# Nanobody substitutions against a YlmC/YmxH family sporulation protein

The target is a YlmC/YmxH family sporulation protein from Eubacteriales.

Target sequence: MVRSSELKQMEVVDVTDGKRLGMIKDLEIDLKQGKIISIVVPAPGNFFSLLLKEKVIVIPWDKIVTIGEDVILVNTEGMHISPR

Starting nanobody, numbered sequentially along the chain: QVQLVESGGGLVQPGGRLRLSCAASGFPDGYDILQWYRQSPGTERELVAAIDIEDGKTDYGDSVKGRFTISRDNAKTTVYLEMNSLKPEDTATYYCSALLGTNEYWGRGTQVTVSS

This is the structural model for those sequences.
Amino acid sequence: MVRSSELKQMEVVDVTDGKRLGMIKDLEIDLKQGKIISIVVPAPGNFFSLLLKEKVIVIPWDKIVTIGEDVILVNTEGMHISPR
Amino acid sequence: QVQLVESGGGLVQPGGRLRLSCAASGFPDGYDILQWYRQSPGTERELVAAIDIEDGKTDYGDSVKGRFTISRDNAKTTVYLEMNSLKPEDTATYYCSALLGTNEYWGRGTQVTVSS
């Protein structure tokens, strides 16, 4: 049993390259089914600030590899940066 | 599978111009952002220009603003850096970098030398 506040304190790590993506910024929820369908993390900070300001990566739930105690492992292969 | 190939570098006199190309392959669903970096010996890598492939928005480093233009072809497989009014301080190895989500891909670089 995990509260959303606890989930948002977990660090997201990308298994494709071991990069730390930061903390969960938001969740996408299907209200009809009551299911979390995606987690939202900040885009990486190595771009020009104006192009990346407030951009995010939306990671579908099925791309989560493992949920540990303090770390969520995800596979971001093929995912795109989203406006936010 | 992913491959980025820079071309168009060379030796040019001050005030001259060059056009760099970055040909990208191995992205079946495209990529998000293409960036040009440059690095001179003994310095840190400098971000020169970037383009968001989806919406076409661009940004430039202050040192090149007004002189350099980044653009993409219609197929979005090649990104160009038009470099005008070149100065000796623009001498560097220029690298293209493509971002797809959190994944960063790099080319091998092309040398630009601005000298009289």
């Amino acid at each position: 049993m995990v509260r959303s506040s606890e989930l948002k304190q977990m660090e997201v790590v990308d298994v494709t390259d071991g990069k730390r993506l930061g903390m969960i910024k938001d969740l996408e929820i299907d209200l009809k089914q009551g299911k979390i369908i995606s987690i939202v993390v900040p885009a990486p900070g190595n771009f020009f600030s104006l192009l990346l300001k407030e951009k995010v990566i939306v990671i579908p739930w099925d791309k989560i590899v493992t949920i540990g105690e303090d770390v969520i492992l995800v596979n971001t292969e093929g995912m795109h940066i989203s406006p936010r | 599978q992913v491959q980025l190939v820079e071309s168009g570098g060379g030796l040019v006199q001050p005030g001259g111009r060059l056009r760099l190309s970055c040909a990208a392959s191995g992205f079946p669903d495209g990529y998000d952002i293409l960036q040009w970096y440059r690095q001179s010996p003994g310095t840190e890598r400098e971000l020169v220009a970037a383009i968001d492939i989806e919406d076409g928005k661009t940004d430039y480093g202050d040192s090149v603003k007004g002189r350099f233009t980044i653009s993409r072809d219609n197929a979005k497989t090649t990104v160009y850096l038009e470099m005008n009014s070149l100065k000796p301080e623009d001498t560097a190895t220029y690298y293209c970098s493509a971002l797809l989500g959190t994944n960063e891909y790099w080319g091998r670089g092309t040398q630009v030398t601005v000298s009289s």

Every structure and effect on binding here is a computational prediction, not a measurement.

## 1. T102F

What would you expect T102F to do to binding? Probably strengthen it greatly. The starting binder has no reliably modelled placement, but Phe102 in CDR3 settles against target Leu21, Val41, Ile57, Ile59 and Thr76, with a backbone hydrogen bond to Lys19. An aromatic ring plausibly fills this hydrophobic patch better than small, polar threonine. This mutant becomes the parent for further substitutions.

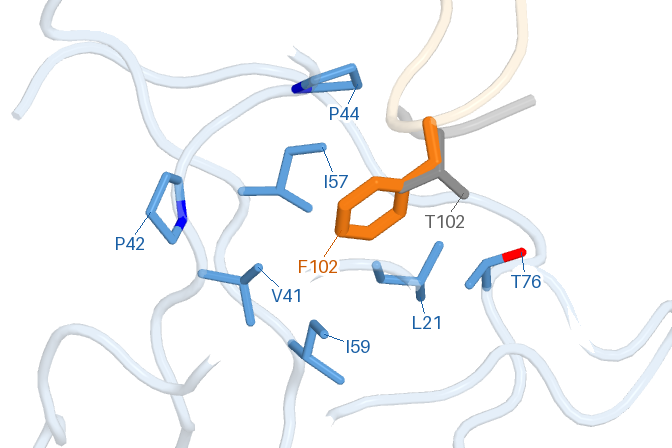
T102F, with the old side chain gray, the new one orange, and target residues including Leu21, Val41 and Ile57 blue. These views use one predicted model apiece and draw its polar contacts as dashes; some don't hold up in repeat predictions, and the text doesn't count them.

## 2. D52N/L100I/F102L

Is D52N/L100I/F102L harmful or helpful? Very harmful, by prediction. In the parent, Asp52 forms a salt bridge with target Lys55, Leu100 rests on target His80, and Phe102 fills the hydrophobic patch. The mutant has no dependable placement and is dropped. Lost charge, altered packing or both could be responsible.

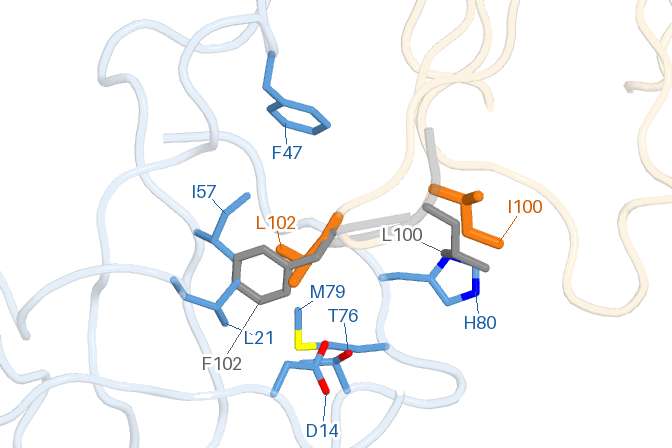
F102L and L100I with target Leu21, Ile57, Thr76 and His80.

## 3. L34V/K57E/E104Q

Is L34V/K57E/E104Q a stronger or weaker binder than the parent? Stronger, as modelled. In CDR2, Lys57 only grazes target Leu51, whereas Glu57 packs against it and forms a salt bridge with target Lys55. Binder positions 34 and 104 make no steady contact before or after. Elsewhere, binder Leu99 gains packing with target Leu52, and binder Asp59 loses a hydrogen bond to target Ser49.

Charge matching is a plausible explanation, although K57E is not tested alone. All three substitutions pass into the new parent.

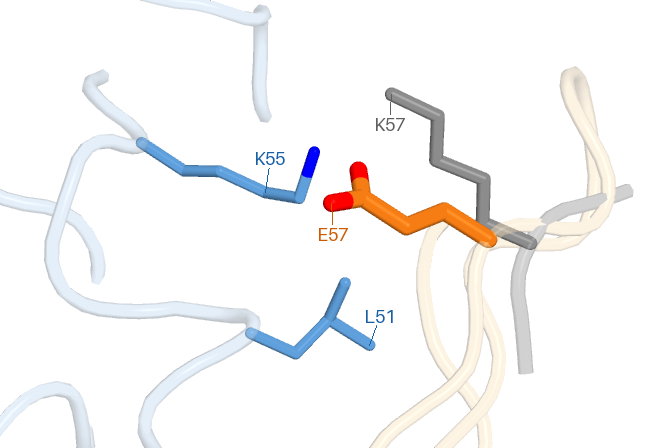
K57E with target Leu51 and Lys55.

## 4. F102I

Is F102I likely to gain or lose affinity? It is predicted to lose affinity. Binder Ile102 keeps the backbone hydrogen bond and adds packing with target Asp14 and Lys19, but misses Val41, Pro44 and Ile59, which the ring reaches. Binder Asp59 also loses its hydrogen bond to the backbone of target Leu50. Isoleucine seems too short to span the patch, and the parent stays.

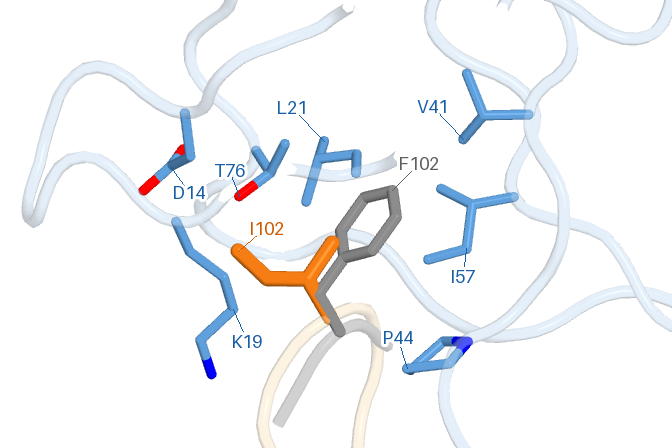
F102I with target Asp14, Lys19, Leu21, Val41 and Pro44.

## 5. D59I

If you tried D59I, what would you anticipate? A steep decline in predicted binding. Asp59 in CDR2 packs against target Leu50 and hydrogen-bonds to the backbone of Leu50 and Leu51. Isoleucine's side chain cannot make those bonds, which may explain why the mutant has no convincing placement despite the hydrophobic neighbors. The parent keeps Asp59.

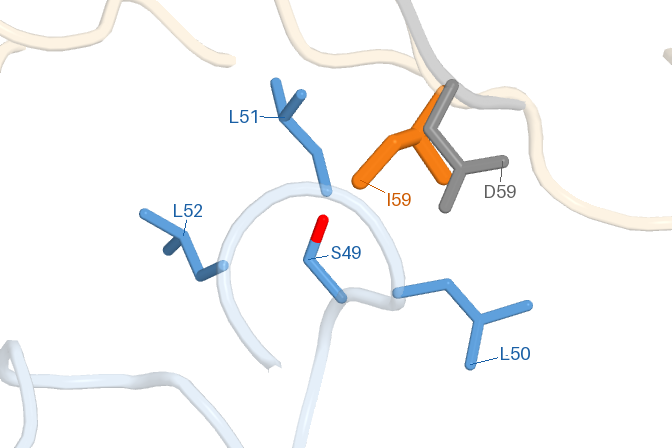
D59I laid onto the parent's pose, with target Ser49, Leu50, Leu51 and Leu52.

## 6. G101Y

Does G101Y weaken the interaction? Yes, the computed interaction is much weaker. Gly101 in CDR3 brushes target Pro44, Ile57, Met79, His80 and Ile81, while the mutant cannot be placed with confidence. Light contacts around a glycine can signal a tight space, probably too tight here for tyrosine. The parent stands.

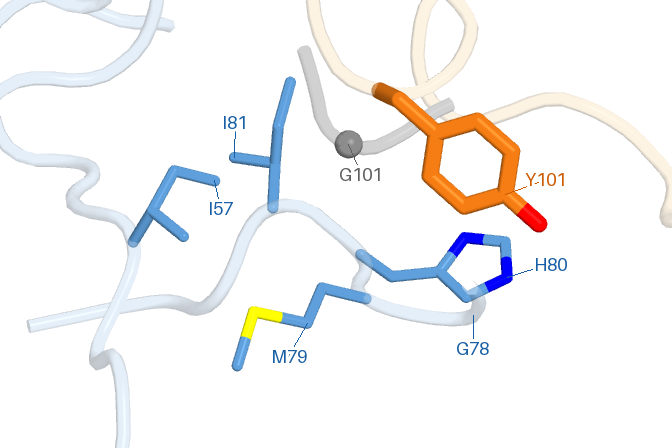
G101Y with target Ile57, Met79, His80 and Ile81.

## 7. D32E

What would you expect D32E to do to binding, if anything? Probably weaken it severely. Asp32 in CDR1 packs against target His80 and Ile81, hydrogen-bonding to the former and to the backbone of the latter. With glutamate, no trustworthy arrangement emerges. The charge is unchanged, so the extra length likely upsets the geometry. The parent keeps Asp32.

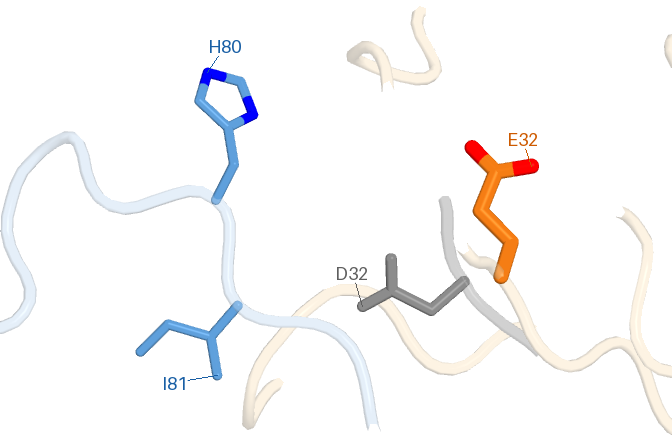
D32E with target His80 and Ile81.

## 8. A50F

Is A50F harmful or helpful? Very harmful, the prediction suggests. Ala50 in CDR2 already sits against target Leu51, so a much larger side chain may crowd that residue or the binder's own neighboring side chains. The mutant finds no clear binding position and is set aside.

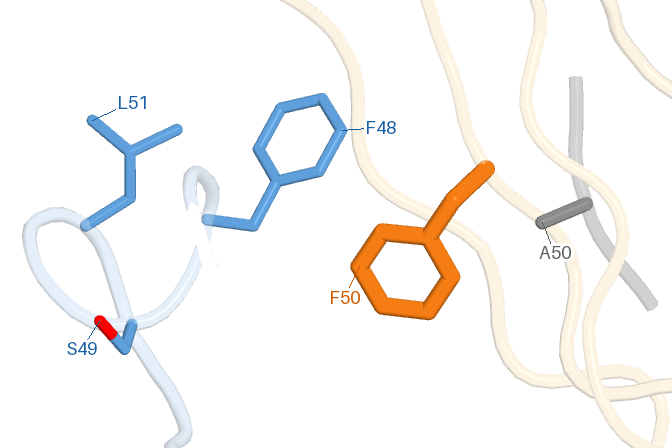
A50F with target Phe48, Ser49 and Leu51.

## 9. G101L

Is G101L a stronger or weaker binder than the parent? Far weaker, as computed. The close approach of binder Gly101 to target Met79, His80 and Ile81 gives way to an uncertain placement. Leucine fares like tyrosine, suggesting that the trouble extends beyond aromatic rings. Glycine stays.

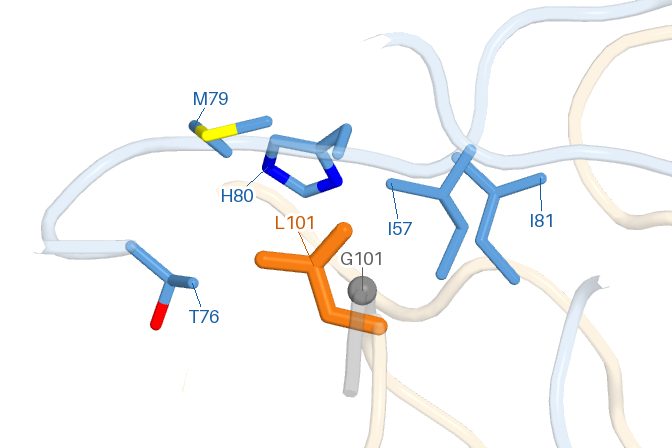
G101L with target Ile57, Thr76, Met79, His80 and Ile81.

## 10. F102V

Is F102V likely to gain or lose affinity? A loss is expected. Binder Val102 contacts target Lys19, Leu21, Ile57 and Thr76, but gives up Val41, Pro44, Ile59 and the backbone hydrogen bond to Lys19. Binder Asp59 again loses its bond to target Leu50. As with isoleucine, partial coverage of the patch appears costly, and the parent is retained.

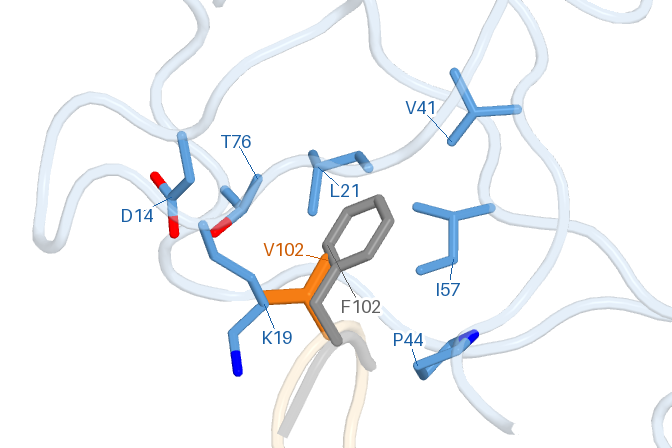
F102V with target Lys19, Leu21, Val41, Ile57 and Thr76.

## 11. D29N/G101P

What outcome would you anticipate from D29N/G101P? A large decline in modelled binding. In the parent, Asp29 just reaches target His80 and Gly101 lies close to the target surface. The mutant has no reliable placement and is discarded. Proline adds bulk and restricts the backbone, consistent with a need for glycine, but D29N may contribute too.

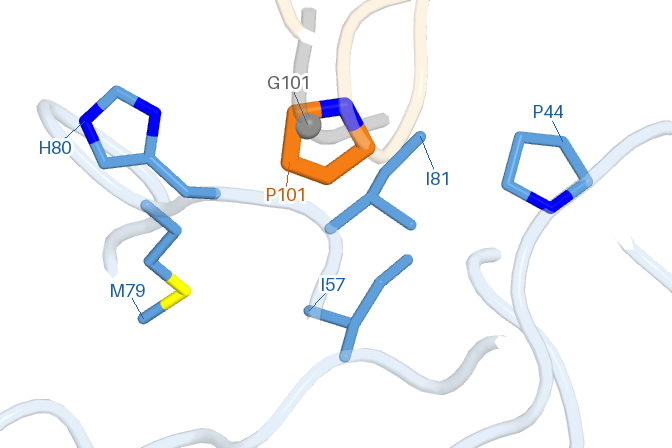
G101P with target Pro44, Ile57, Met79, His80 and Ile81.

## 12. D32R

Does D32R weaken the interaction? Yes, sharply, according to the prediction. Binder Asp32 hydrogen-bonds to target His80 and Ile81, whereas the arginine mutant yields no credible complex. Arginine is long, positive and a poor hydrogen-bond acceptor. Together with D32E, this suggests that the site needs a short acceptor. The parent is unchanged.

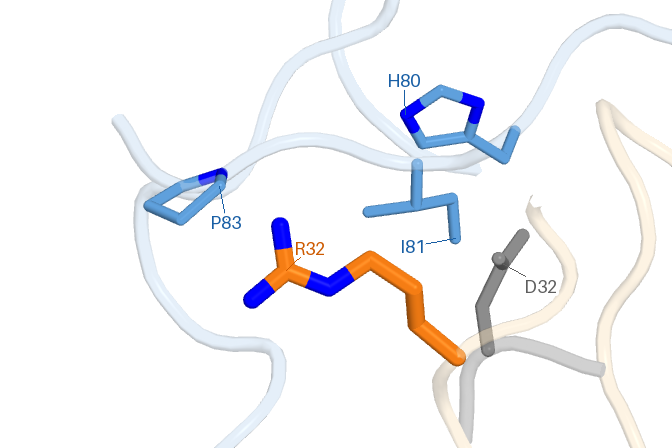
D32R with target His80, Ile81 and Pro83.

## 13. G101Y/F102S

What would you expect G101Y/F102S to do to binding? Probably weaken it greatly. The parent's Gly101 and Phe102 both meet the surface around target Ile57, but the mutant's placement is unresolved. Shrinking the neighbor does not rescue Tyr101, and serine presumably sacrifices the ring's hydrophobic packing. Neither substitution is kept.

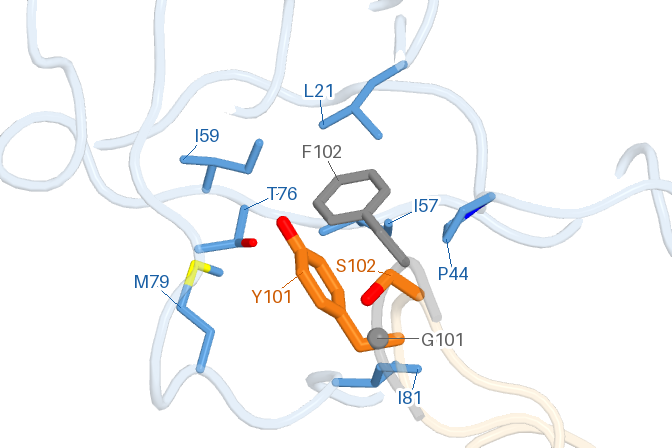
G101Y and F102S with target Leu21, Pro44, Ile57, Met79 and Ile81.

## 14. G30Q/I51M

Is G30Q/I51M harmful or helpful? Helpful, by prediction. Binder Gln30 lightly touches target His80, where glycine has no steady contact, and binder Met51 loses isoleucine's faint contact with target Leu51. Binder Asp29 now packs against and hydrogen-bonds to target His80, while framework Leu47 trades target Ser49 for target Phe47.

The direct contacts explain little, so the benefit may come from subtle repositioning, and neither substitution can be credited alone. This mutant becomes the parent.

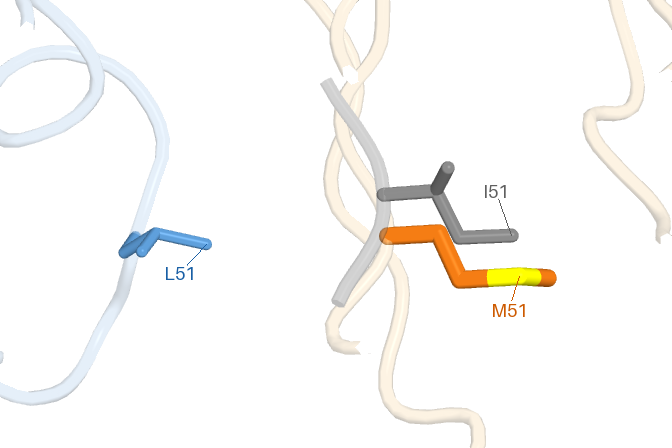
I51M with target Leu51.

## 15. D32E/E54D/L99I

Is D32E/E54D/L99I a stronger or weaker binder than the parent? Much weaker, as modelled. Binder Glu32 loses aspartate's hydrogen bonds and only skims target Ile81 and Ser82. Binder position 99 shifts its packing from target Ile81 to Pro44, and binder position 54 has no steady contact either way. Binder Leu100 also leaves target His80, although binder Asp59 gains a hydrogen bond to target Ser49.

D32E is damaging alone, making it the leading suspect. The parent stays.

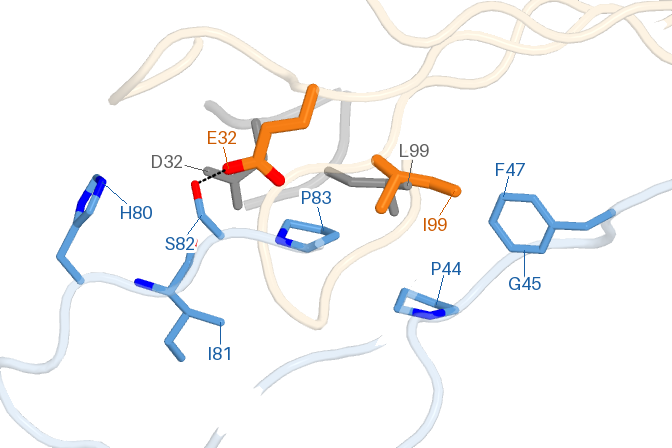
D32E and L99I with target Pro44, His80, Ile81 and Ser82.

## 16. D29Y/D59G/F102R

Is D29Y/D59G/F102R likely to gain or lose affinity? It is predicted to lose a great deal. The parent's Asp29 bonds to target His80, its Asp59 bonds to the backbone of target Leu51, and its Phe102 covers the hydrophobic patch. The mutant has no dependable placement and is dropped. Removing both carboxylates and offering a charge to that patch could each contribute.

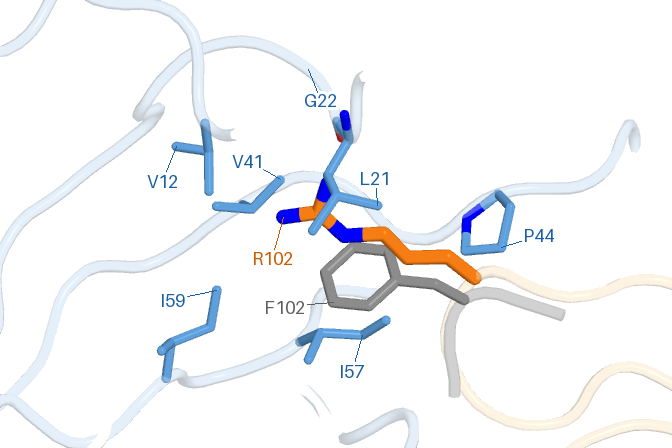
F102R laid onto the parent's pose, with target Leu21, Val41, Ile57 and Ile59.

## What this target wants

The best design is mutant 14, which carries G30Q/L34V/I51M/K57E/T102F/E104Q. It is predicted to bind far better than the start, with moderate confidence in its interface.

Final sequence: QVQLVESGGGLVQPGGRLRLSCAASGFPDQYDIVQWYRQSPGTERELVAAMDIEDGETDYGDSVKGRFTISRDNAKTTVYLEMNSLKPEDTATYYCSALLGFNQYWGRGTQVTVSS

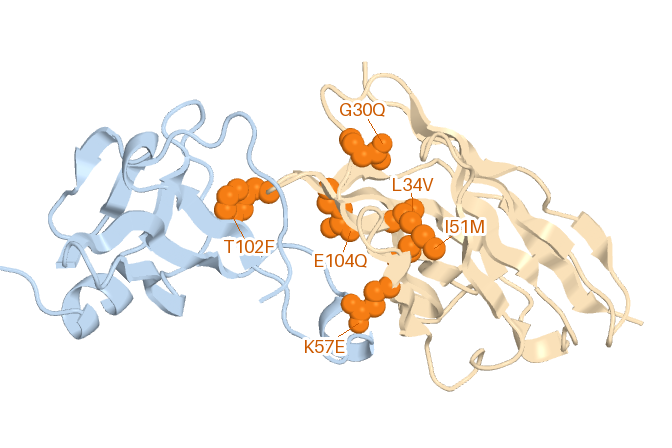
The final complex, with the target pale blue, the binder pale orange, and side chains that differ from the start as orange spheres.

The predictions favor phenylalanine at binder position 102, spanning target Leu21, Val41, Ile57, Ile59 and Thr76, with glycine beside it at 101. They favor aspartate at binder position 32 for hydrogen bonds to target His80 and the Ile81 backbone, and at binder position 59 for the backbone of target Leu51.

Acidic CDR2 residues appear to suit target Lys55. Binder Asp52 supplies the salt bridge in the final design, and Glu57 forms one when introduced, though neither is tested alone. Supporting contacts come from binder Asp29 and Leu100 on target His80, binder Leu99 on target Ile81, binder Ile33 on target Lys55, and binder Leu47 on target Phe47 and Leu50.

In the binder, the predictions disfavor smaller aliphatic side chains at 102, bulk at 50 or 101, a longer or positive side chain at 32, and a hydrophobic replacement for Asp59.